Mutations in a minibinder designed against RimM

The target is the ribosome maturation factor RimM from Myxococcota.

Target sequence: MPGRSAAIAVAEVSAPHGVRGQLRFHLYDPASRALRRGLRVELRPPNSPEGHARSDMSFERFVILAVEPVPGKASVRVQLDGVTDRDHAERLRGREVWVARADLPALAEDEFYLTDAIGLPVERALADGRTQALGVVAGVTSNGVQDLLEVEWTRPDGRRDTWLLPALPQFIADLDGERLRVELPLGLLPDALEQGGEAS

Starting binder sequence: RNFMNLDGEQFALILSLLFGPEPKKLIEETKDKYEKILKNAKSEKEAKKEIVKLLKEFNKKTGKMTGRAFNIFLRQFGFEEFLR

In silico complex, binder last:
């Protein structure tokens, strides 16, 4: 798989939990079973301008001691070795949770990790056989129920912008390590991209 | 023409796809208000203003999107002049 790193982000630290150093992780894939007792994780600073101004913002490695799902949410409560008070947990807020790919569970044939899409061009097939570029995946976010891909594109006036792509199986036609092909309902795209697909 | 050419059913579908299918009742109520705004507005600018107010109330009630994600959502649908 060209372009894939040896580790992948599977969650972000959304909040401390309680006073004994537990954390709430928001899972990028709500169905994931990757986070489990004994798993080694690396908590990395986010791509934040304010993050690089602090010299103590370094990668930190932990072992998961416990994971407890939060019913009905894409969140889990996690206890990390060595994180035993709320002040330490608070310093970890906003970090991305990275796992070595070798430590991930095997995927079913039709499954993929959403963060593998980051950096890939997004395109759709048009009825006349042409392919329309829709931008490049820049990140993953969530609405608490569904994962959304953040797709960066350039507006006709030259400004960079983003649109949100629900990461639902029916919209993802193909993901092959080089591009993300999609099939979208009417009205989801920014107007300029929707109209660009009609010019044939 | 008007970027608000979505009918009420398509509007509700987009909400359910981006904010999740729950809460179904609130989505239906929001759809009904959207349709009323389109029918009654005196101008495109008035309609946009009212629709953005409606969407802000919807996001506040659901709490589904962060401020950053919600701003992306507003720009995606042509409401960038109303960003906070």
């Amino acid at each position: 798989m060209p372009g894939r790193s040896a580790a992948i982000a599977v969650a972000e630290v959304s909040a401390p939990h309680g006073v004994r150093g537990q954390l709430r992780f928001h899972l990028y894939d709500p169905a994931s079973r990757a986070l489990r007792r004994g798993l080694r994780v690396e908590l990395r600073p986010p791509n934040s301008p304010e993050g690089h101004a602090r010299s103590d913002m370094s990668f930190e490695r932990f072992v998961i001691l416990a994971v407890e799902p939060v019913p009905g949410k894409a969140s889990v409560r996690v206890q990390l070795d060595g994180v035993t008070d709320r002040d330490h947990a608070e310093r970890l807020r906003g970090r991305e949770v990275w796992v070595a790919r070798a430590d991930l569970p095997a995927l079913a044939e039709d499954e993929f990790y959403l963060t593998d899409a980051i950096g890939l061009p997004v395109e759709r097939a048009l009825a006349d056989g042409r392919t329309q570029a829709l931008g490049v995946v820049a990140g993953v976010t969530s609405n608490g129920v569904q994962d959304l891909l953040e797709v960066e594109w350039t507006r006709p006036d030259g400004r960079r912008d983003t649109w949100l792509l629900p990461a639902l199986p029916q919209f993802i036609a193909d993901l092959d390590g080089e591009r993300l092909r999609v099939e979208l309902p009417l009205g989801l795209l920014p107007d300029a991209l929707e109209q660009g697909g009609e010019a044939s | 023409r008007n970027f608000m050419n979505l009918d009420g059913e398509q509007f509700a579908l987009i909400l359910s796809l981006l904010f999740g299918p729950e809460p179904k009742k609130l989505i239906e109520e929001t759809k009904d208000k959207y349709e009323k705004i389109l029918k009654n507005a005196k101008s495109e600018k008035e309609a946009k203003k009212e629709i953005v107010k409606l969407l802000k109330e919807f996001n506040k009630k659901t709490g589904k999107m962060t401020g950053r994600a919600f701003n992306i959502f507003l720009r995606q649908f042509g409401f960038e002049e109303f960003l906070r």

Nothing here is measured in the laboratory: every structure and every effect of a mutation is a computed prediction.

The mutation L17->Y, in the binder's first helix, is predicted to strengthen binding. Leucine rests against target F171 alone, whereas tyrosine also reaches P166, L168 and P185. Elsewhere, binder L6 comes to lie against target G187. The larger aromatic ring probably covers a nonpolar patch that leucine leaves partly open. This design becomes the parent, the best so far and the basis for further mutations.

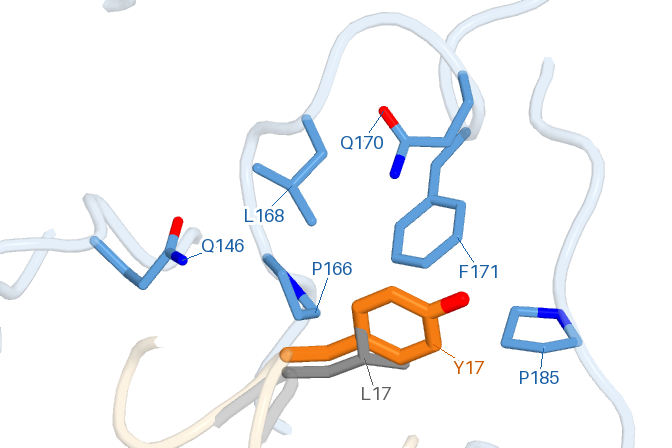
L17->Y near target P166, L168, F171 and P185, with the old side chain in gray, the new one in orange and target residues in blue. Throughout, dashed lines are the polar contacts of just the one model drawn; the text goes by what most predictions agree on, which may be fewer bonds.

At the next position in the helix, L18->M is predicted to be tolerated, with no clear gain. Both residues make a backbone hydrogen bond to target N143 and pack against L164 and P166. Methionine gives up the contact with target L188, and binder I14 loses target G187, but a flexible nonpolar chain appears to be an adequate substitute. The parent keeps L18.

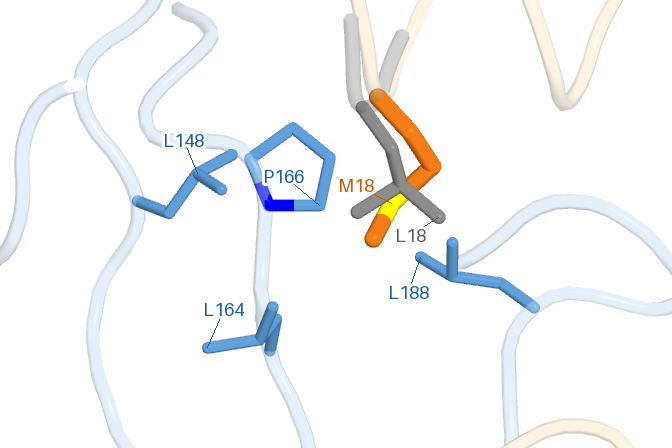
L18->M with target L148, L164, P166 and L188.

The combination L18->P + F19->K + F73->Y + Q76->I comes out far behind in the prediction. No reliable bound arrangement emerges, so the new contacts are unknown. In the parent, F19 and F73 only graze the target, while L18 and Q76 both pack against it and form hydrogen bonds. Proline could distort the first helix, and isoleucine lacks the amide with which Q76 can bond to the target backbone. No single mutation can be blamed from this design, and none is kept.

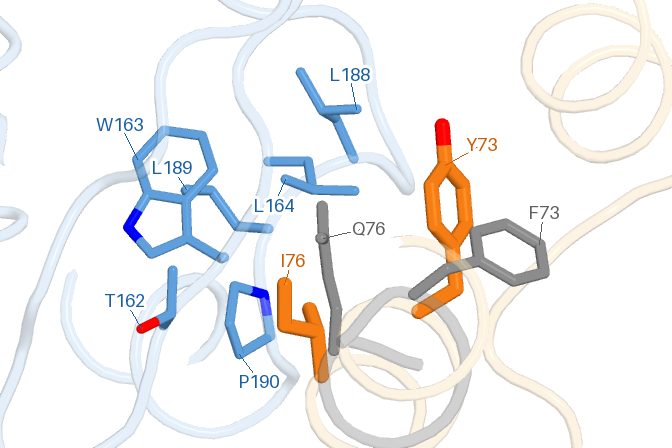
Q76->I and F73->Y, with the variant laid onto the parent's pose, near target W163, L164, L188 and P190.

With K64->R, in a binder loop, predicted affinity rises. Lysine lies against target N143, and arginine keeps that contact while extending to V145. Binder G20 also gains a backbone hydrogen bond to target Q146. The charge is unchanged and no salt bridge appears, so the benefit may come from the longer, flatter side chain fitting this target loop more closely. R64 joins Y17 in the new parent.

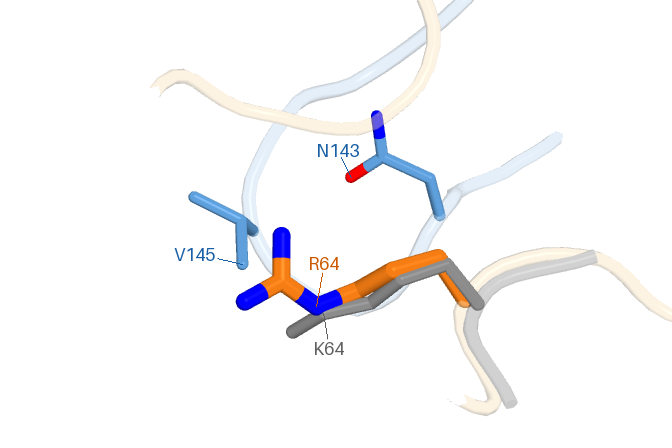
K64->R beside target N143 and V145.

E80->D makes little difference to predicted binding. This loop residue near the binder's C terminus forms a salt bridge with target R155, and the shorter aspartate preserves it. The pairing apparently has enough play to accept either acid. The parent retains E80.

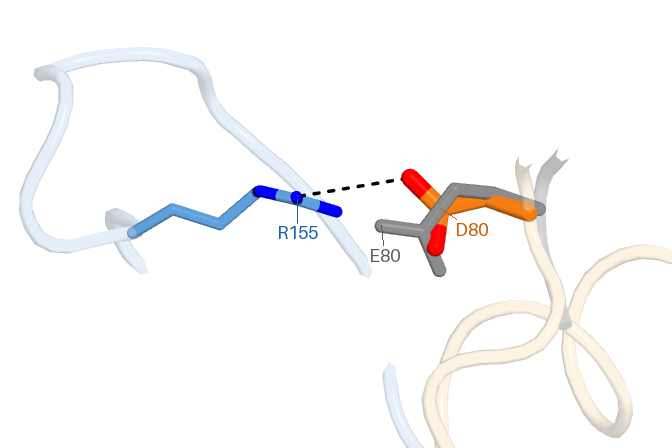
E80->D beside target R155.

Q76->F, in the binder's fourth helix, is predicted to be severely damaging, and the model cannot place this variant on the target with confidence. The parent's glutamine fits against target W163, L164 and P190 and hydrogen-bonds to the backbone of L164 and L188. Although the neighboring side chains are nonpolar, the target's backbone offers polar groups here. A phenyl ring cannot pair with them and may also be too bulky. Q76 stays.

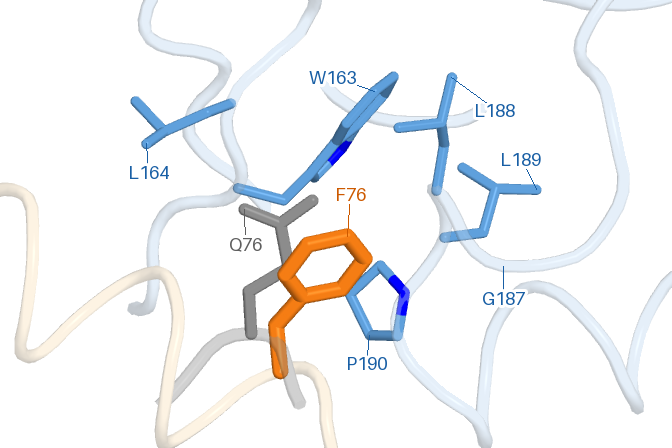
Q76->F among target W163, L164, L188 and P190.

L18->M, now in the parent carrying R64, leaves predicted affinity about level. Here methionine reproduces the leucine's contacts with target N143, L164, P166 and L188, while binder Y17 slips away from target P166. The two side chains again look interchangeable, and the parent is unchanged.

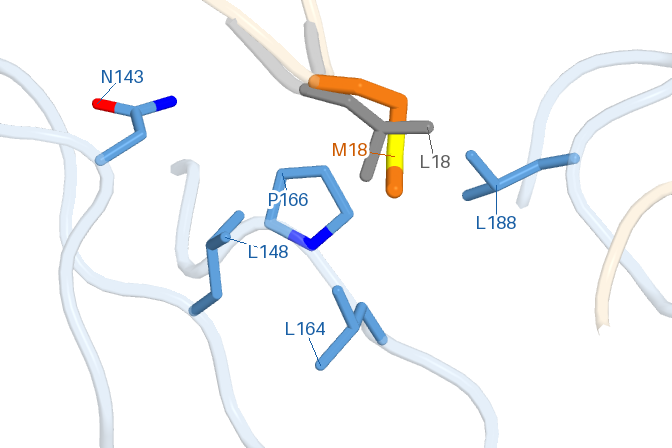
L18->M with target N143, L164, P166 and L188.

D7->K is neutral in the prediction. Neither residue makes a lasting contact with the target from this position in the binder's N-terminal loop, which probably explains why even a reversal of charge matters so little. The mutation is not adopted.

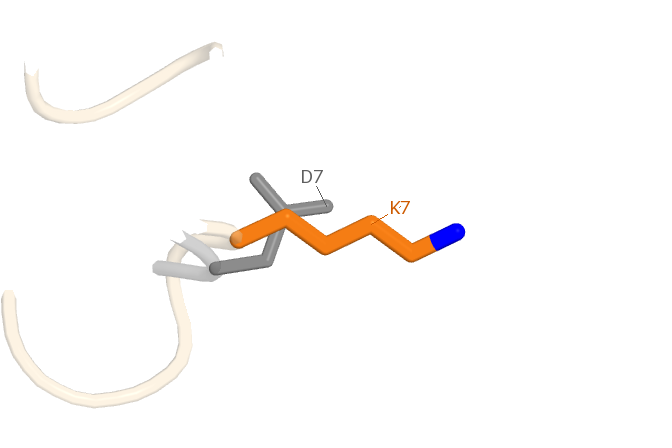
D7->K, with no target residue close enough to be drawn.

The design N2->I + L18->M + A69->L + F77->M comes out ahead in the prediction. In the N-terminal loop, N2 only brushes target D191, whereas isoleucine packs against L186, D191 and E194 and makes a backbone hydrogen bond to D191. Nearby, binder R1 gains a backbone hydrogen bond to target D191, and binder L6 reaches target L186. In the fourth helix, A69 scarcely reaches target L164, but leucine spans the gap to both L164 and T141. M18 and M77 keep the contacts of the residues they replace, with M77 resting on target L188.

There are losses too: binder Q10 no longer bonds to the backbone of target L186, and binder Y17 and I72 part from target P166 and W163, respectively. The added nonpolar surface at positions 2 and 69 is a plausible source of the net gain, though neither mutation is tested alone. All four pass into the new parent.

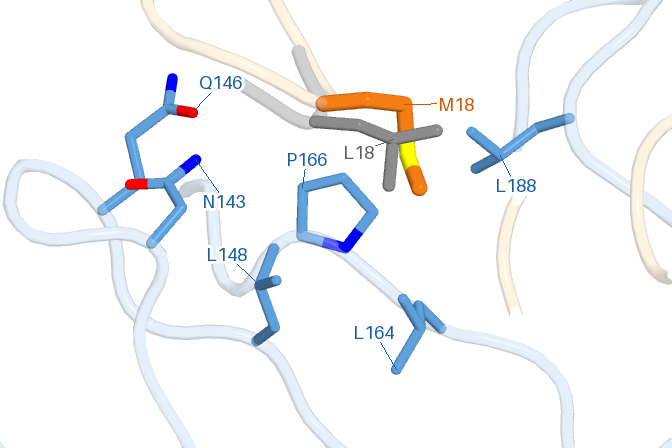
L18->M, one of this design's mutations, with target N143, L164, P166 and L188.

I14->V + Y17->A + F73->W + Q76->E is expected to hurt badly. V14 still lies on target G187 and L188, and W73, like the phenylalanine before it, hardly meets target L164. A17 touches target P166 and F171 and makes a backbone hydrogen bond to Q146, but loses the tyrosine's reach to L168 and P185. E76 remains against target W163 and P190 and keeps the hydrogen bond to the L164 backbone, while losing the packing on L164 and the bond to L188. Elsewhere, binder L13 gains target P185 and binder G20 loses its bond to target Q146.

Removing the ring at 17 could be costly, as could placing a charged group that cannot donate hydrogen bonds in the nonpolar surroundings of 76. Their shares cannot be separated, and the parent stands.

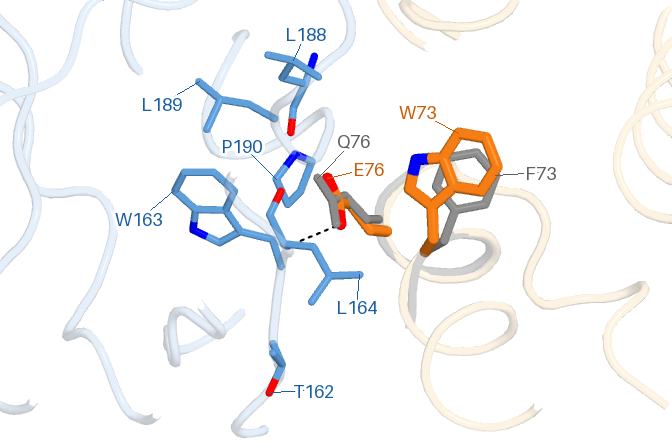
Q76->E and F73->W near target W163, L164, L188 and P190.

The reversion M18->L leaves the prediction essentially unchanged. Leucine makes the same contacts as methionine with target N143, L164, P166 and L188, and binder Y17 regains target P166. This suggests that the parent's advantage over its predecessor comes from somewhere among I2, L69 and M77, with little owed to position 18. M18 remains in place.

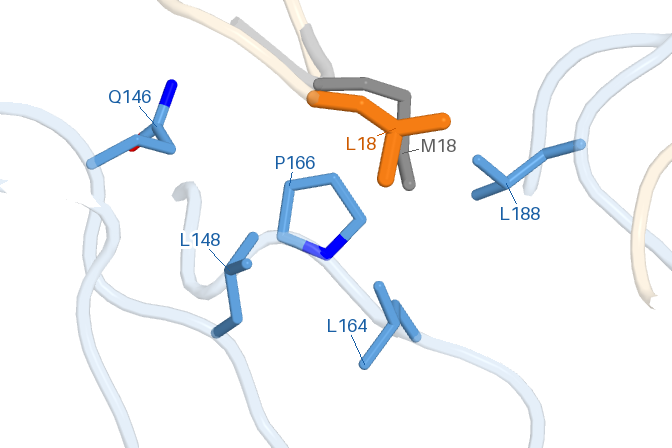
M18->L with target L148, L164, P166 and L188.

For Y17->L + R64->K + L69->F + Q76->R, predicted affinity falls steeply, and no dependable model of the complex is obtained. The first two mutations undo earlier gains at target F171 and its neighbors and at the target's N143 loop. The others put a rigid ring where leucine meets target T141 and L164, and a long, charged chain where glutamine bonds to the target backbone. Any of these could contribute, and the design is set aside.

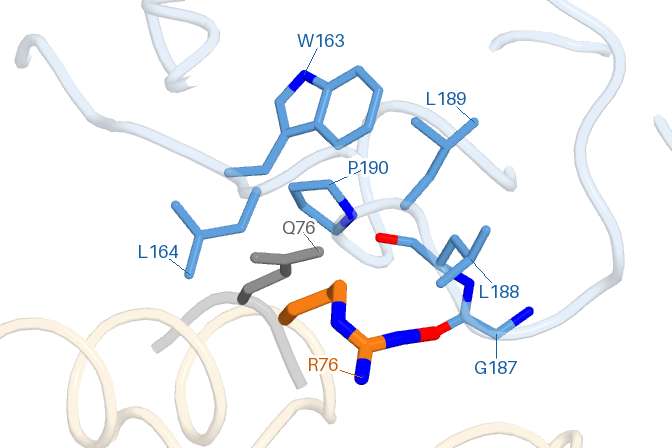
Q76->R among target W163, L164, L188 and P190.

I72->V, in the fourth helix, is predicted to be tolerated. Valine is shorter by one carbon but still packs against target T162 and L164, so a smaller branched, nonpolar side chain seems sufficient. With no clear gain, the parent keeps I72.

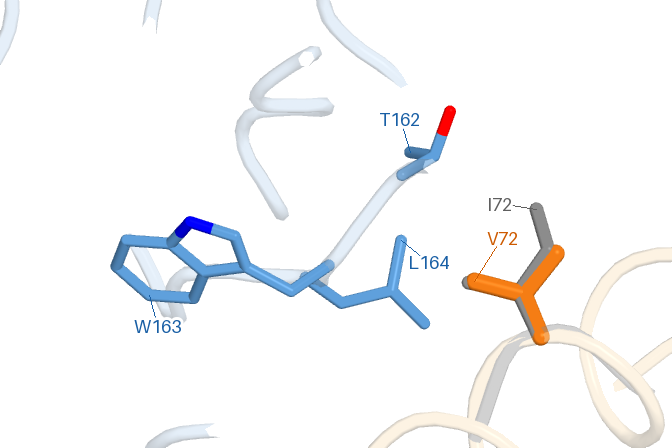
I72->V against target T162, W163 and L164.

At the binder's N terminus, R1->L is expected neither to help nor to hurt. The backbone hydrogen bond to target D191 disappears, and leucine makes only glancing contact there. Binder E80 meanwhile gains a salt bridge with target R159. The terminal bond may be worth little, or the new bridge may offset its loss. R1 is retained.

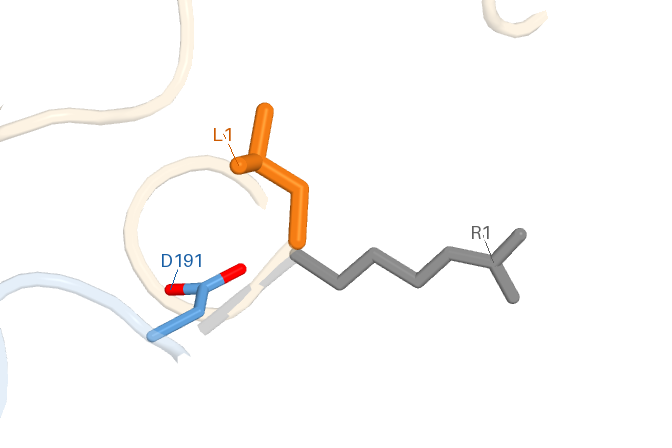
R1->L near target D191.

R1->Q likewise comes out level with the parent in the prediction. Glutamine also loses the bond to target D191, and the bridge between binder E80 and target R159 appears again. Charged, nonpolar and neutral polar residues thus fare alike here, suggesting that the side chain matters little. The parent stays as it is.

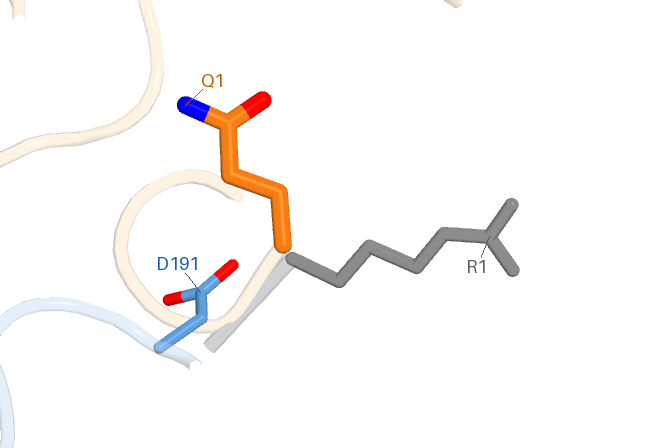
R1->Q near target D191.

F19->K, in the first helix, is predicted to weaken binding greatly. Phenylalanine only skims target N143, V145 and Q146. Lysine gains a backbone hydrogen bond to target N143, while binder G20 loses its bond to target Q146. These small changes do not explain so large an effect. One possibility is that F19 supports the binder's own fold or positions the end of the helix, a role a charged residue would fill poorly. The mutation is not kept.

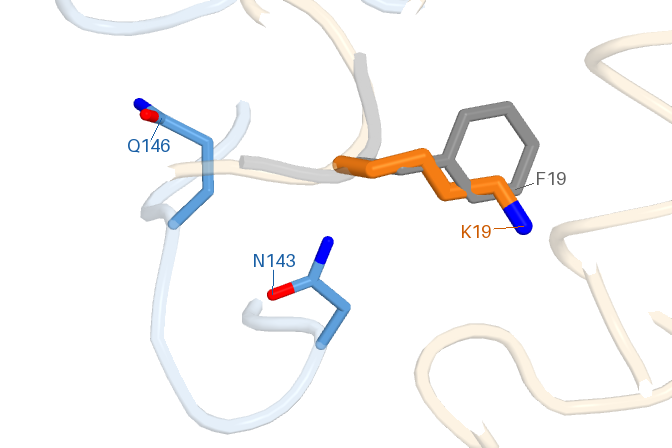
F19->K beside target N143 and Q146.

Q76->W falls far behind the parent in the prediction. Tryptophan packs against target W163 and L188, but loses the glutamine's hydrogen bonds to the L164 and L188 backbone and its packing on L164 and P190. Binder L69 and F73 gain contacts with target L148 and L164, respectively, while binder R1 and I2 lose their bonds to target D191 and I2 leaves L186. The large ring seems to shift the binder, and the added packing does not compensate. As with phenylalanine, an aromatic group appears to be a poor replacement for the amide, and Q76 is retained.

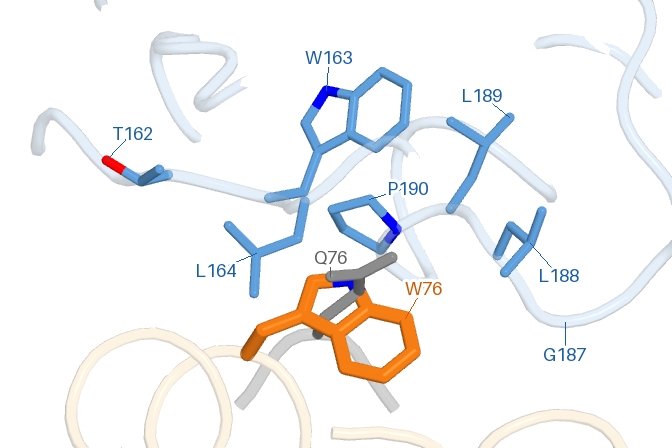
Q76->W among target W163, L164, L188 and P190.

The best design overall is therefore the standing parent, which carries N2->I + L17->Y + L18->M + K64->R + A69->L + F77->M. It comes out far ahead of the starting binder in the prediction, and its interface is modelled with confidence.

Final binder sequence: RIFMNLDGEQFALILSYMFGPEPKKLIEETKDKYEKILKNAKSEKEAKKEIVKLLKEFNKKTGRMTGRLFNIFLRQMGFEEFLR

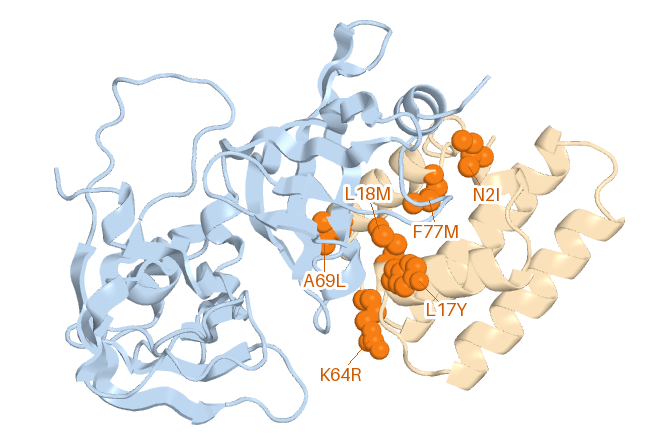
The whole final complex, with the target in pale blue, the binder in pale orange and the side chains that differ from the start as orange spheres.

For this target, the predictions favor a binder that covers the nonpolar surface around L164, P166, F171 and L188 while pairing with the backbone beside it. Glutamine at binder position 76 supplies that pairing, to target L164 and L188. Either aromatic replacement alone is predicted to be very damaging, and designs with isoleucine, glutamate or arginine there also fare poorly, though each carries other mutations.

On the binder, the predictions prefer tyrosine to leucine at 17, facing target L168, F171 and P185, and arginine to lysine at 64, facing target N143 and V145. Nonpolar side chains line the interface at 14, 18, 72 and 77, with leucine or methionine serving at 18 and isoleucine or valine at 72. I2, L69 and M77 are supported only as a group. At the edges, binder R68, R75 and E80 form salt bridges with target E150, D161 and R155, respectively, although only position 80 is varied, and it accepts either acid. Positions 1 and 7 tolerate the changes tried. The predictions argue against replacing Q76, against shrinking Y17, and against putting lysine at 19, where light contact with the target does not make a residue safe to change.